# Shaping a minibinder for a NIPSNAP family protein

The target, a NIPSNAP family protein from Microbacteriaceae: MITIHLRYQIDPEQLDTFTEYGRRWIRLVNRLGGDHHGYFLPAEGDNDEAFALFSFPSLAAYEQYRRAAETDQECIDAYELVRGTGCIVRFERRFQTPLFGDAAVMGEPA

The starting binder, 63 residues long: NNYGYYTPEENDIEIDLMVAAFKLRKALEESSEGDEELRKAIREAIEKVEDAKMLLEELVRRR

The predicted pose of the binder on its target:
Amino acid sequence: MITIHLRYQIDPEQLDTFTEYGRRWIRLVNRLGGDHHGYFLPAEGDNDEAFALFSFPSLAAYEQYRRAAETDQECIDAYELVRGTGCIVRFERRFQTPLFGDAAVMGEPA
Amino acid sequence: NNYGYYTPEENDIEIDLMVAAFKLRKALEESSEGDEELRKAIREAIEKVEDAKMLLEELVRRR
Repeated sequence: MITIHLRYQIDPEQLDTFTEYGRRWIRLVNRLGGDHHGYFLPAEGDNDEAFALFSFPSLAAYEQYRRAAETDQECIDAYELVRGTGCIVRFERRFQTPLFGDAAVMGEPA
Repeated sequence: NNYGYYTPEENDIEIDLMVAAFKLRKALEESSEGDEELRKAIREAIEKVEDAKMLLEELVRRR
């Protein structure tokens, strides 16, 4: 299991565009075989920082997802949503081993 | 670990390369089955676009 950790610096005046971008990628990653854990948008503190987390069974599965996205019309449309807008000022991609809680074992909802 | 950052310009370049490959694949699907030379040329163009995209990722990764 590998988790992809995206750290974004965004243009705060374009948060609505970024929010729609994130909303689309949650669905697209899930449709293309991933497990998306969500986008995390500015709330308190810095108003230009966001994160996204999603997982695949392996790096090879992630790379297959990357190639599938390149032939998928909805993925292309999502990329074009932000093309030329500057709403994503920069981003980092990291690959990490996830350590998830077991809410089912503790009897609490996730 | 990935050490590189995508700038807005690099992100736009990557998107343009992905869109270019997507459009070339659409052209391949729409091309005549009988035009084998054209179809081969389109496939070769796709490969070059994919190579450029991989090079961009590598350059960002090494920075």

The site spans a helical stretch of the target, from Arg66 to Val82, a loop carrying Arg83 and Gly84, and a strand running from Val89 to Arg93. The binder lays its opening loop along the strand and its first helix against the target's helical stretch and loop. Its second helix faces target Arg66 and Glu70.

All structures and binding outcomes here are computed, and none has been tested by experiment. Each mutant carries substitutions in the binder and is compared with the template, the best design up to that point.

## 1. Tyr6Met and Lys53Asn

If Tyr6Met and Lys53Asn go ahead, the template is predicted to remain the better binder. In the template, Tyr6 rests against target Phe91 and Lys53 forms a salt bridge with target Glu70. The mutant cannot be placed reliably on the target. Losing either the aromatic pairing or the positive charge could explain the decline.

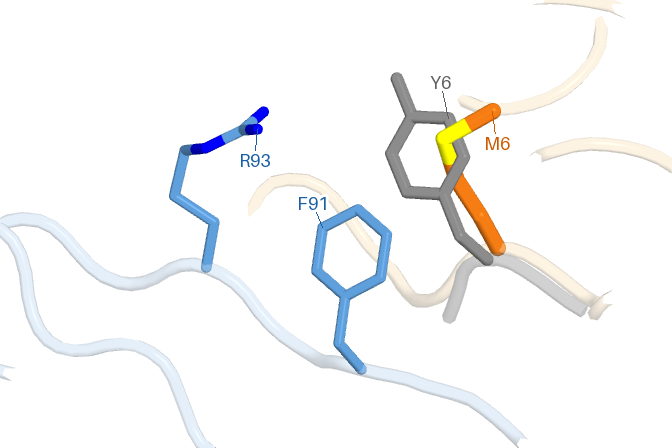
Tyr6Met beside target Phe91 and Arg93, with the old side chain gray, the new one orange and target residues blue. These views use one predicted model apiece and draw its polar contacts as dashes; the text follows the consensus of the predictions, so the two can differ.

## 2. Asn1Leu, Asp12Glu and Phe22Thr

Asn1Leu, Asp12Glu and Phe22Thr together are predicted to reduce affinity. Asn1 has no stable contact, but Asp12 pairs with target Arg83 and hydrogen-bonds to the backbone of target Gly84, while Phe22 covers target Thr71, Gln73 and Ile76. The mutant's position is uncertain. Glutamate may overreach the backbone, and threonine is probably too small to replace the ring.

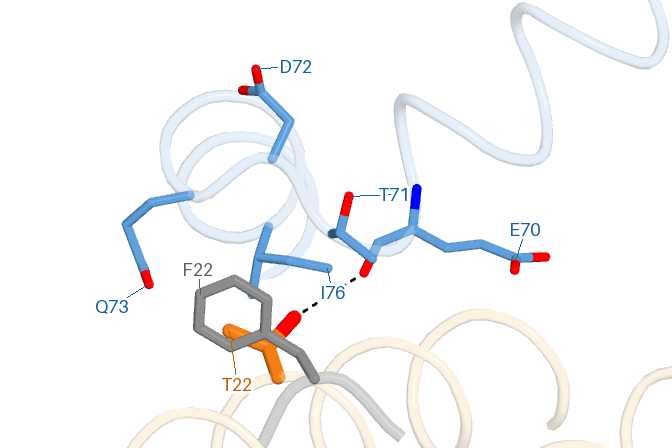
Phe22Thr with target Glu70, Thr71, Gln73 and Ile76.

## 3. Tyr5Trp, Asn11Leu and Lys48Ile

For Tyr5Trp, Asn11Leu and Lys48Ile, predicted affinity is about that of the template, which stays. Tyr5 lies against target Arg90 and Glu92, hydrogen-bonding to the latter. Tryptophan gives up that bond but also reaches target Arg7 and Phe91. Leu11 sits against target Ile88 and Phe91, which asparagine only grazes, and position 48 stays clear of the interface.

Elsewhere, binder Tyr3 meets target Phe95, while Asp12 loses its hold on target Arg83. The gains and losses may cancel.

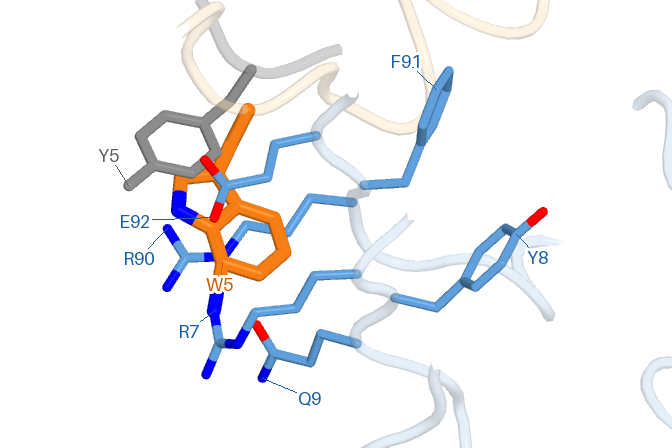
Tyr5Trp among target Arg7, Arg90, Phe91 and Glu92.

## 4. Asn2Ser, Asp16Arg and Phe22Asp

With Asn2Ser, Asp16Arg and Phe22Asp, the modelled interaction loses strength, and no dependable arrangement emerges. Asn2 has no lasting contact to lose. Asp16, however, forms a salt bridge with target Arg83, so arginine here would be expected to turn attraction into repulsion. Aspartate at 22 also removes a broad nonpolar surface and puts a negative charge near target Glu70.

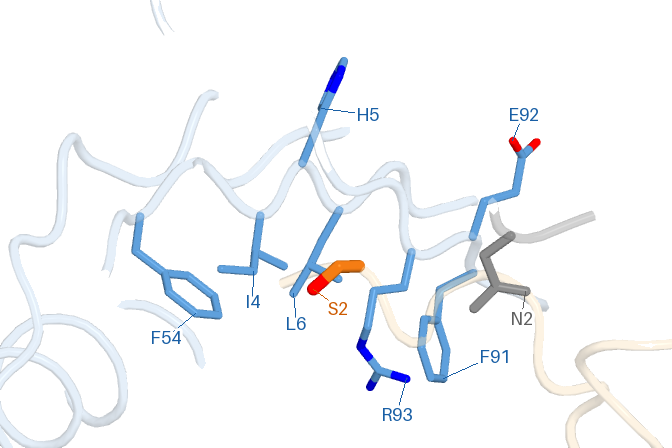
Asn2Ser laid onto the template's pose, with target residues including Phe91, Glu92 and Arg93.

## 5. Asn2Gly and Glu50Asp

If Asn2Gly and Glu50Asp are made, the mutant is expected to match the template, which is kept. Position 2 remains out of steady contact, and shortening residue 50 still leaves a negative charge near target Glu70. Binder Lys53 comes near the like-charged target Arg67, and Tyr5 loses its hydrogen bond to target Glu92, at little apparent cost.

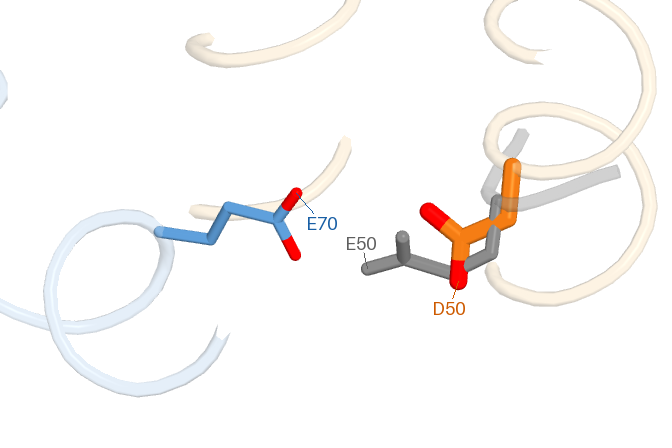
Glu50Asp near target Glu70.

## 6. Tyr5Trp and Met18Ile

Tyr5Trp with Met18Ile is predicted to enhance affinity, and this mutant becomes the template. Tryptophan again trades the hydrogen bond for broader coverage of target Arg7, Arg90, Phe91 and Glu92. Ile18 keeps methionine's partners, target Glu70 and Tyr79, with a less flexible side chain.

Both changes plausibly improve packing, but neither is tested alone. Unlike mutant 3, this one keeps the salt bridge between Asp12 and target Arg83.

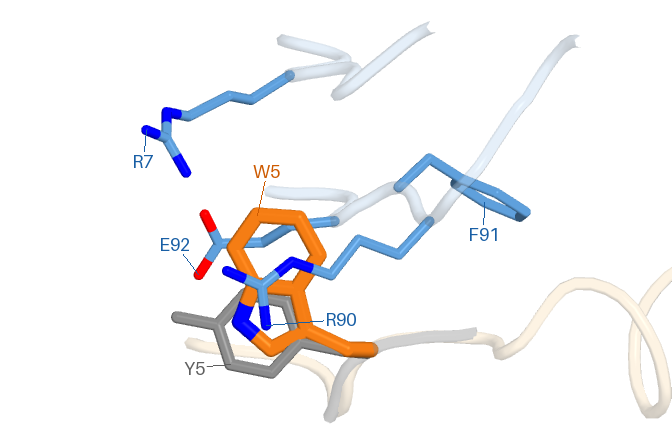
Tyr5Trp against target Arg7, Arg90, Phe91 and Glu92.

## 7. Glu14Asp, Asp16Glu and Arg25Ser

For Glu14Asp, Asp16Glu and Arg25Ser, the prediction is a steep decline in affinity, with no trustworthy placement. In the template, Glu14 brushes target Arg66, Asp16 pairs with target Arg83, and Arg25 leans on target Thr71. Both acidic substitutions preserve charge, so altered reach may matter, although the much shorter Ser25 could also be responsible.

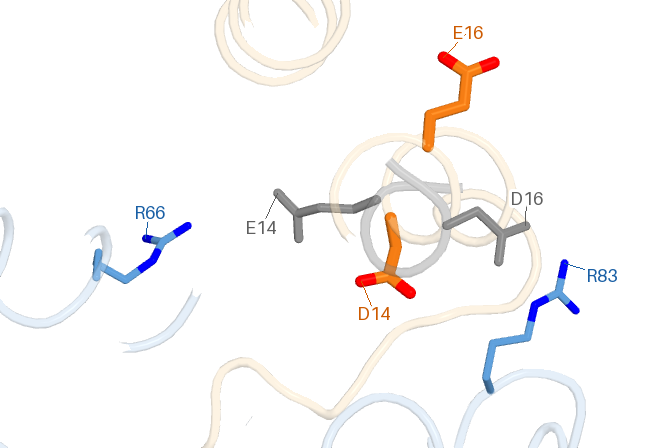
Asp16Glu and Glu14Asp laid onto the template's pose, with target Arg66 and Arg83.

## 8. Asp12Asn and Arg25Phe

With Asp12Asn and Arg25Phe, the modelled interaction loses a great deal of strength. Asparagine can still hydrogen-bond but cannot form Asp12's salt bridge with target Arg83. Phenylalanine replaces the flexible, charged side chain lying on target Thr71 with a rigid ring. The mutant's position is too uncertain to show which change this template tolerates poorly.

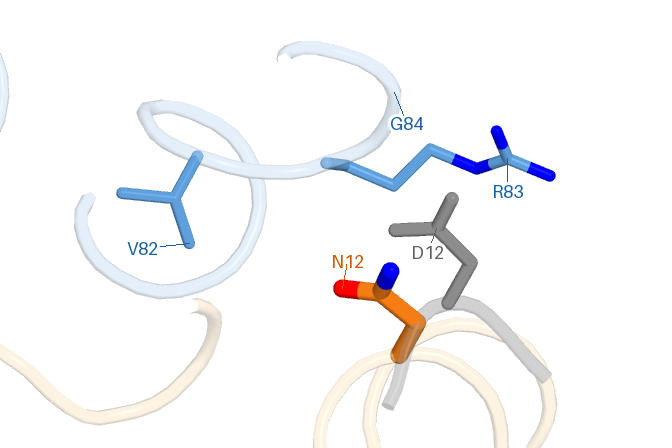
Asp12Asn laid onto the template's pose, near target Val82, Arg83 and Gly84.

## 9. Trp5Arg and Ile15Trp

If Trp5Arg and Ile15Trp go ahead, the template is expected to bind better than the mutant, which finds no convincing fit. Arginine at 5 would bring a positive charge toward target Arg7 and Arg90 in place of a flat ring. Ile15 nestles against target Tyr79 and Arg83, where tryptophan may be too bulky.

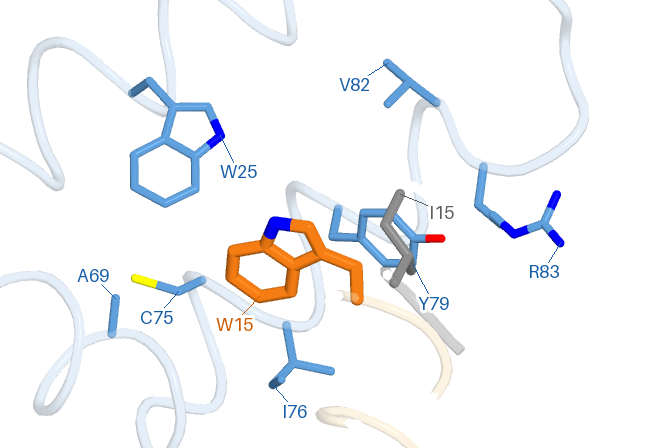
Ile15Trp with target residues including Ile76, Tyr79, Val82 and Arg83.

## 10. Tyr3Trp, Asp12Gly and Phe22Glu

Tyr3Trp, Asp12Gly and Phe22Glu are predicted to reduce affinity sharply, and the mutant's placement is unresolved. Tryptophan enlarges a residue that touches target Phe95 in this template. Glycine removes the side chain that engages target Arg83 and Gly84, and may loosen the helix. Glutamate puts a charge where Phe22 covers target Thr71, Gln73 and Ile76. Every replacement of Phe22 has accompanied a predicted loss, though always alongside other substitutions.

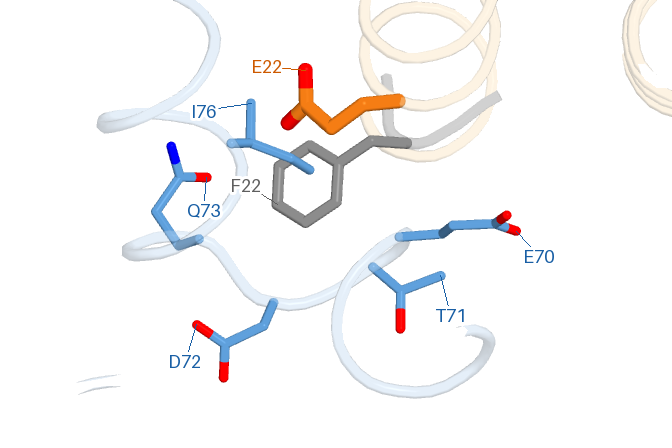
Phe22Glu with target Glu70, Thr71, Gln73 and Ile76.

## 11. Asn11Ile

For Asn11Ile, predicted affinity improves, and the mutant becomes the template. Asparagine scarcely reaches target Phe91, whereas isoleucine settles against both target Ile88 and Phe91. Binder Glu14 also gains a salt bridge with target Arg66.

This single substitution can take the credit, probably because a nonpolar side chain suits these nonpolar partners. Leucine reaches the same pair in mutant 3 without a net gain, but other substitutions and a different template cloud that comparison.

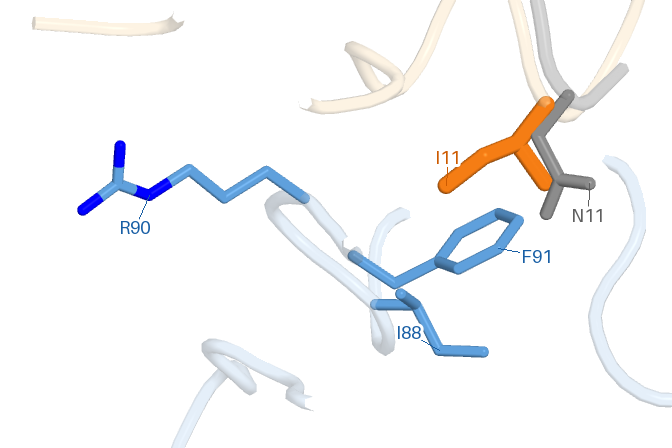
Asn11Ile against target Ile88, Arg90 and Phe91.

## 12. Ser32Pro

With Ser32Pro, the modelled interaction keeps about the same strength, and the template is unchanged. Neither side chain makes steady contact with the target from this binder loop, which appears to accommodate proline's restricted backbone.

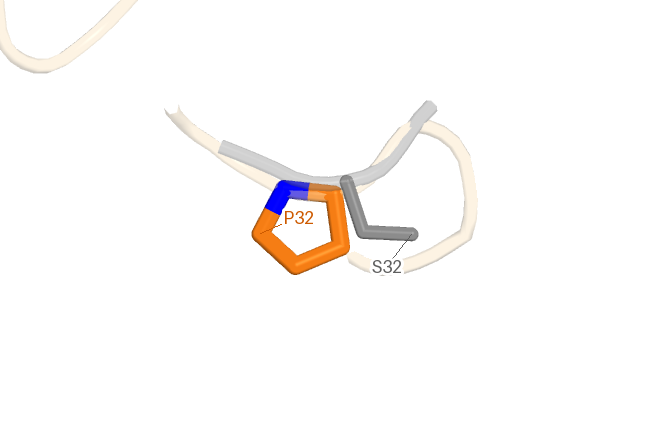
Ser32Pro, with no target residue close enough to be drawn.

## 13. Asp12Asn, Ala21Val and Arg25Phe

If Asp12Asn, Ala21Val and Arg25Phe go ahead, the template is predicted to be outperformed, so the mutant replaces it. Asn12 keeps the hydrogen bond to the backbone of target Gly84 but loses the salt bridge and packing with target Arg83. Val21 reaches target Glu70, where alanine had no steady contact, and Phe25 takes over arginine's place on target Thr71.

Elsewhere, binder Tyr6 gains a hydrogen bond and Glu14 a salt bridge, both with target Arg93. Binder Ile11 extends to target Arg90, while Val19 leaves target Glu80.

Two of these substitutions fare very poorly in mutant 8. The differences here are Val21 and the inherited Ile11, and either or both may supply packing that makes the charge at 12 dispensable.

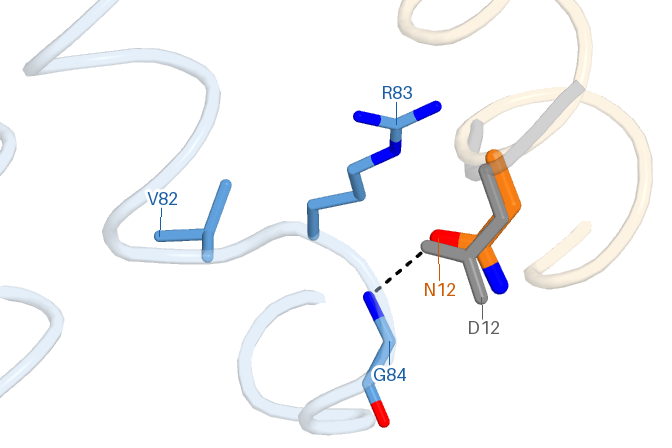
Asp12Asn near target Val82, Arg83 and Gly84.

## 14. Ser32Pro

Ser32Pro, now on the newer template, is predicted to preserve affinity and is not carried forward. Position 32 again lies away from the target. A backbone hydrogen bond between binder Asn1 and target Arg90 disappears, with little evident effect.

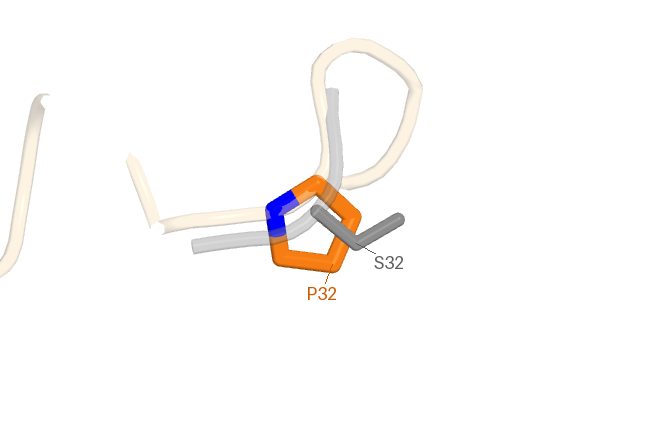
Ser32Pro, with no target residue near enough to appear.

## 15. Tyr3Glu and Leu59Arg

For Tyr3Glu and Leu59Arg, the prediction is improved affinity, and both enter the template. Tyr3 has no stable contact by this stage, and glutamate only skims target Glu92. Position 59, in the second helix, makes no steady contact before or after. The contacts do not explain this gain.

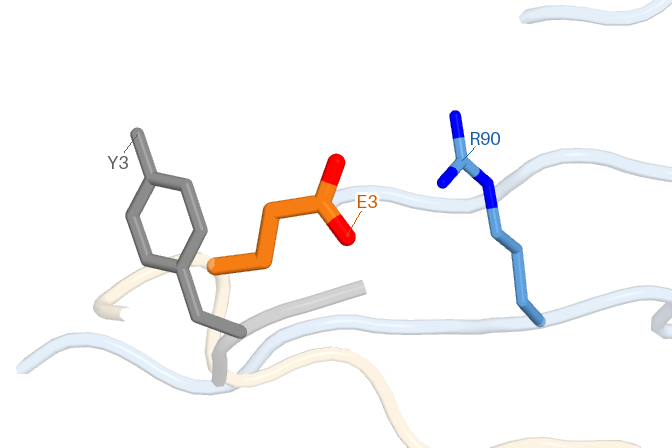
Tyr3Glu near target Arg90.

## 16. Trp5Met, Glu14Gly and Phe25His

With Trp5Met, Glu14Gly and Phe25His, the modelled interaction loses strength, so the template stands. Methionine keeps target Arg90, Phe91 and Glu92 but loses tryptophan's contacts with target Arg7 and Tyr8. Glycine removes the salt bridges to target Arg66 and Arg93, and binder Tyr6 also loses its hydrogen bond to that Arg93. His25 still touches target Thr71, which makes positions 5 and 14 the likelier causes.

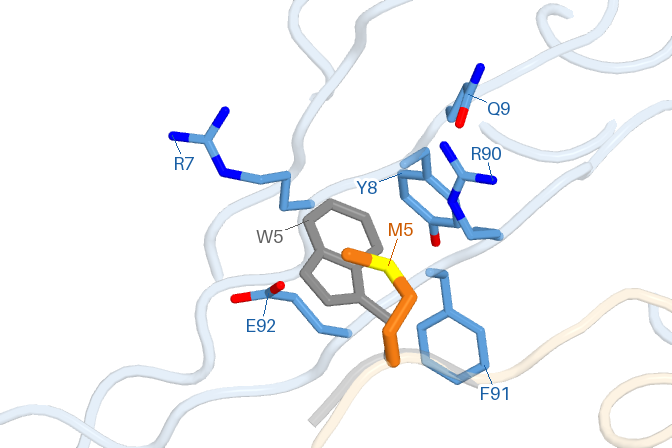
Trp5Met with target Arg7, Tyr8, Arg90, Phe91 and Glu92.

## What the target wants from a binder

The best design is mutant 15, predicted to bind far better than the starting binder and modelled with a confident interface. It carries Tyr3Glu, Tyr5Trp, Asn11Ile, Asp12Asn, Met18Ile, Ala21Val, Arg25Phe and Leu59Arg.

Its sequence: NNEGWYTPEEINIEIDLIVAVFKLFKALEESSEGDEELRKAIREAIEKVEDAKMLLEERVRRR

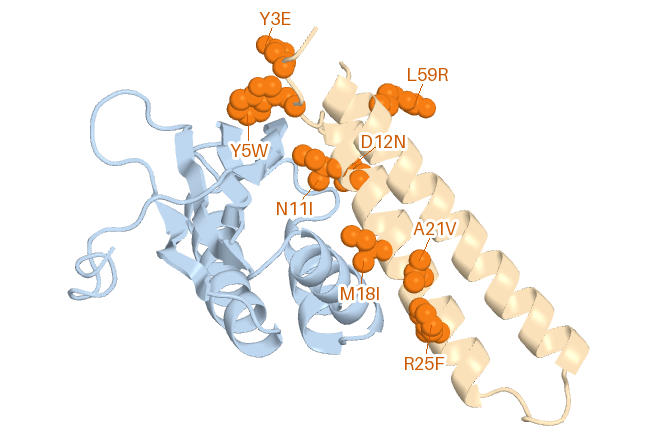
The final complex, with the target pale blue, the binder pale orange and side chains that differ from the start shown as orange spheres.

Along the target's strand, the predictions favor broad rings at binder positions 5 and 6 and a branched nonpolar side chain at 11, the one gain traced to a single substitution. Tyr6 also pairs backbone to backbone with target Phe91, and Pro8 rests on target Val89. Against the target's helical stretch, they favor compact nonpolar residues at 15, 18, 19 and 21, with aromatic rings at 22 and 25.

Around this packing, the favored design matches charges. Binder Glu14 pairs with target Arg66 and Arg93, Asp16 with target Arg83, Glu50 with target Arg67, Lys53 with target Glu70, and Glu57 with target Arg66. Position 12 suits a short side chain that hydrogen-bonds to target Gly84, and it can be neutral in the right surroundings.

Although the evidence comes from combined substitutions, the predictions argue against small or acidic residues at 22, positive charge at 5 or 16, extra bulk at 15, and shortening or removing the side chain at 14.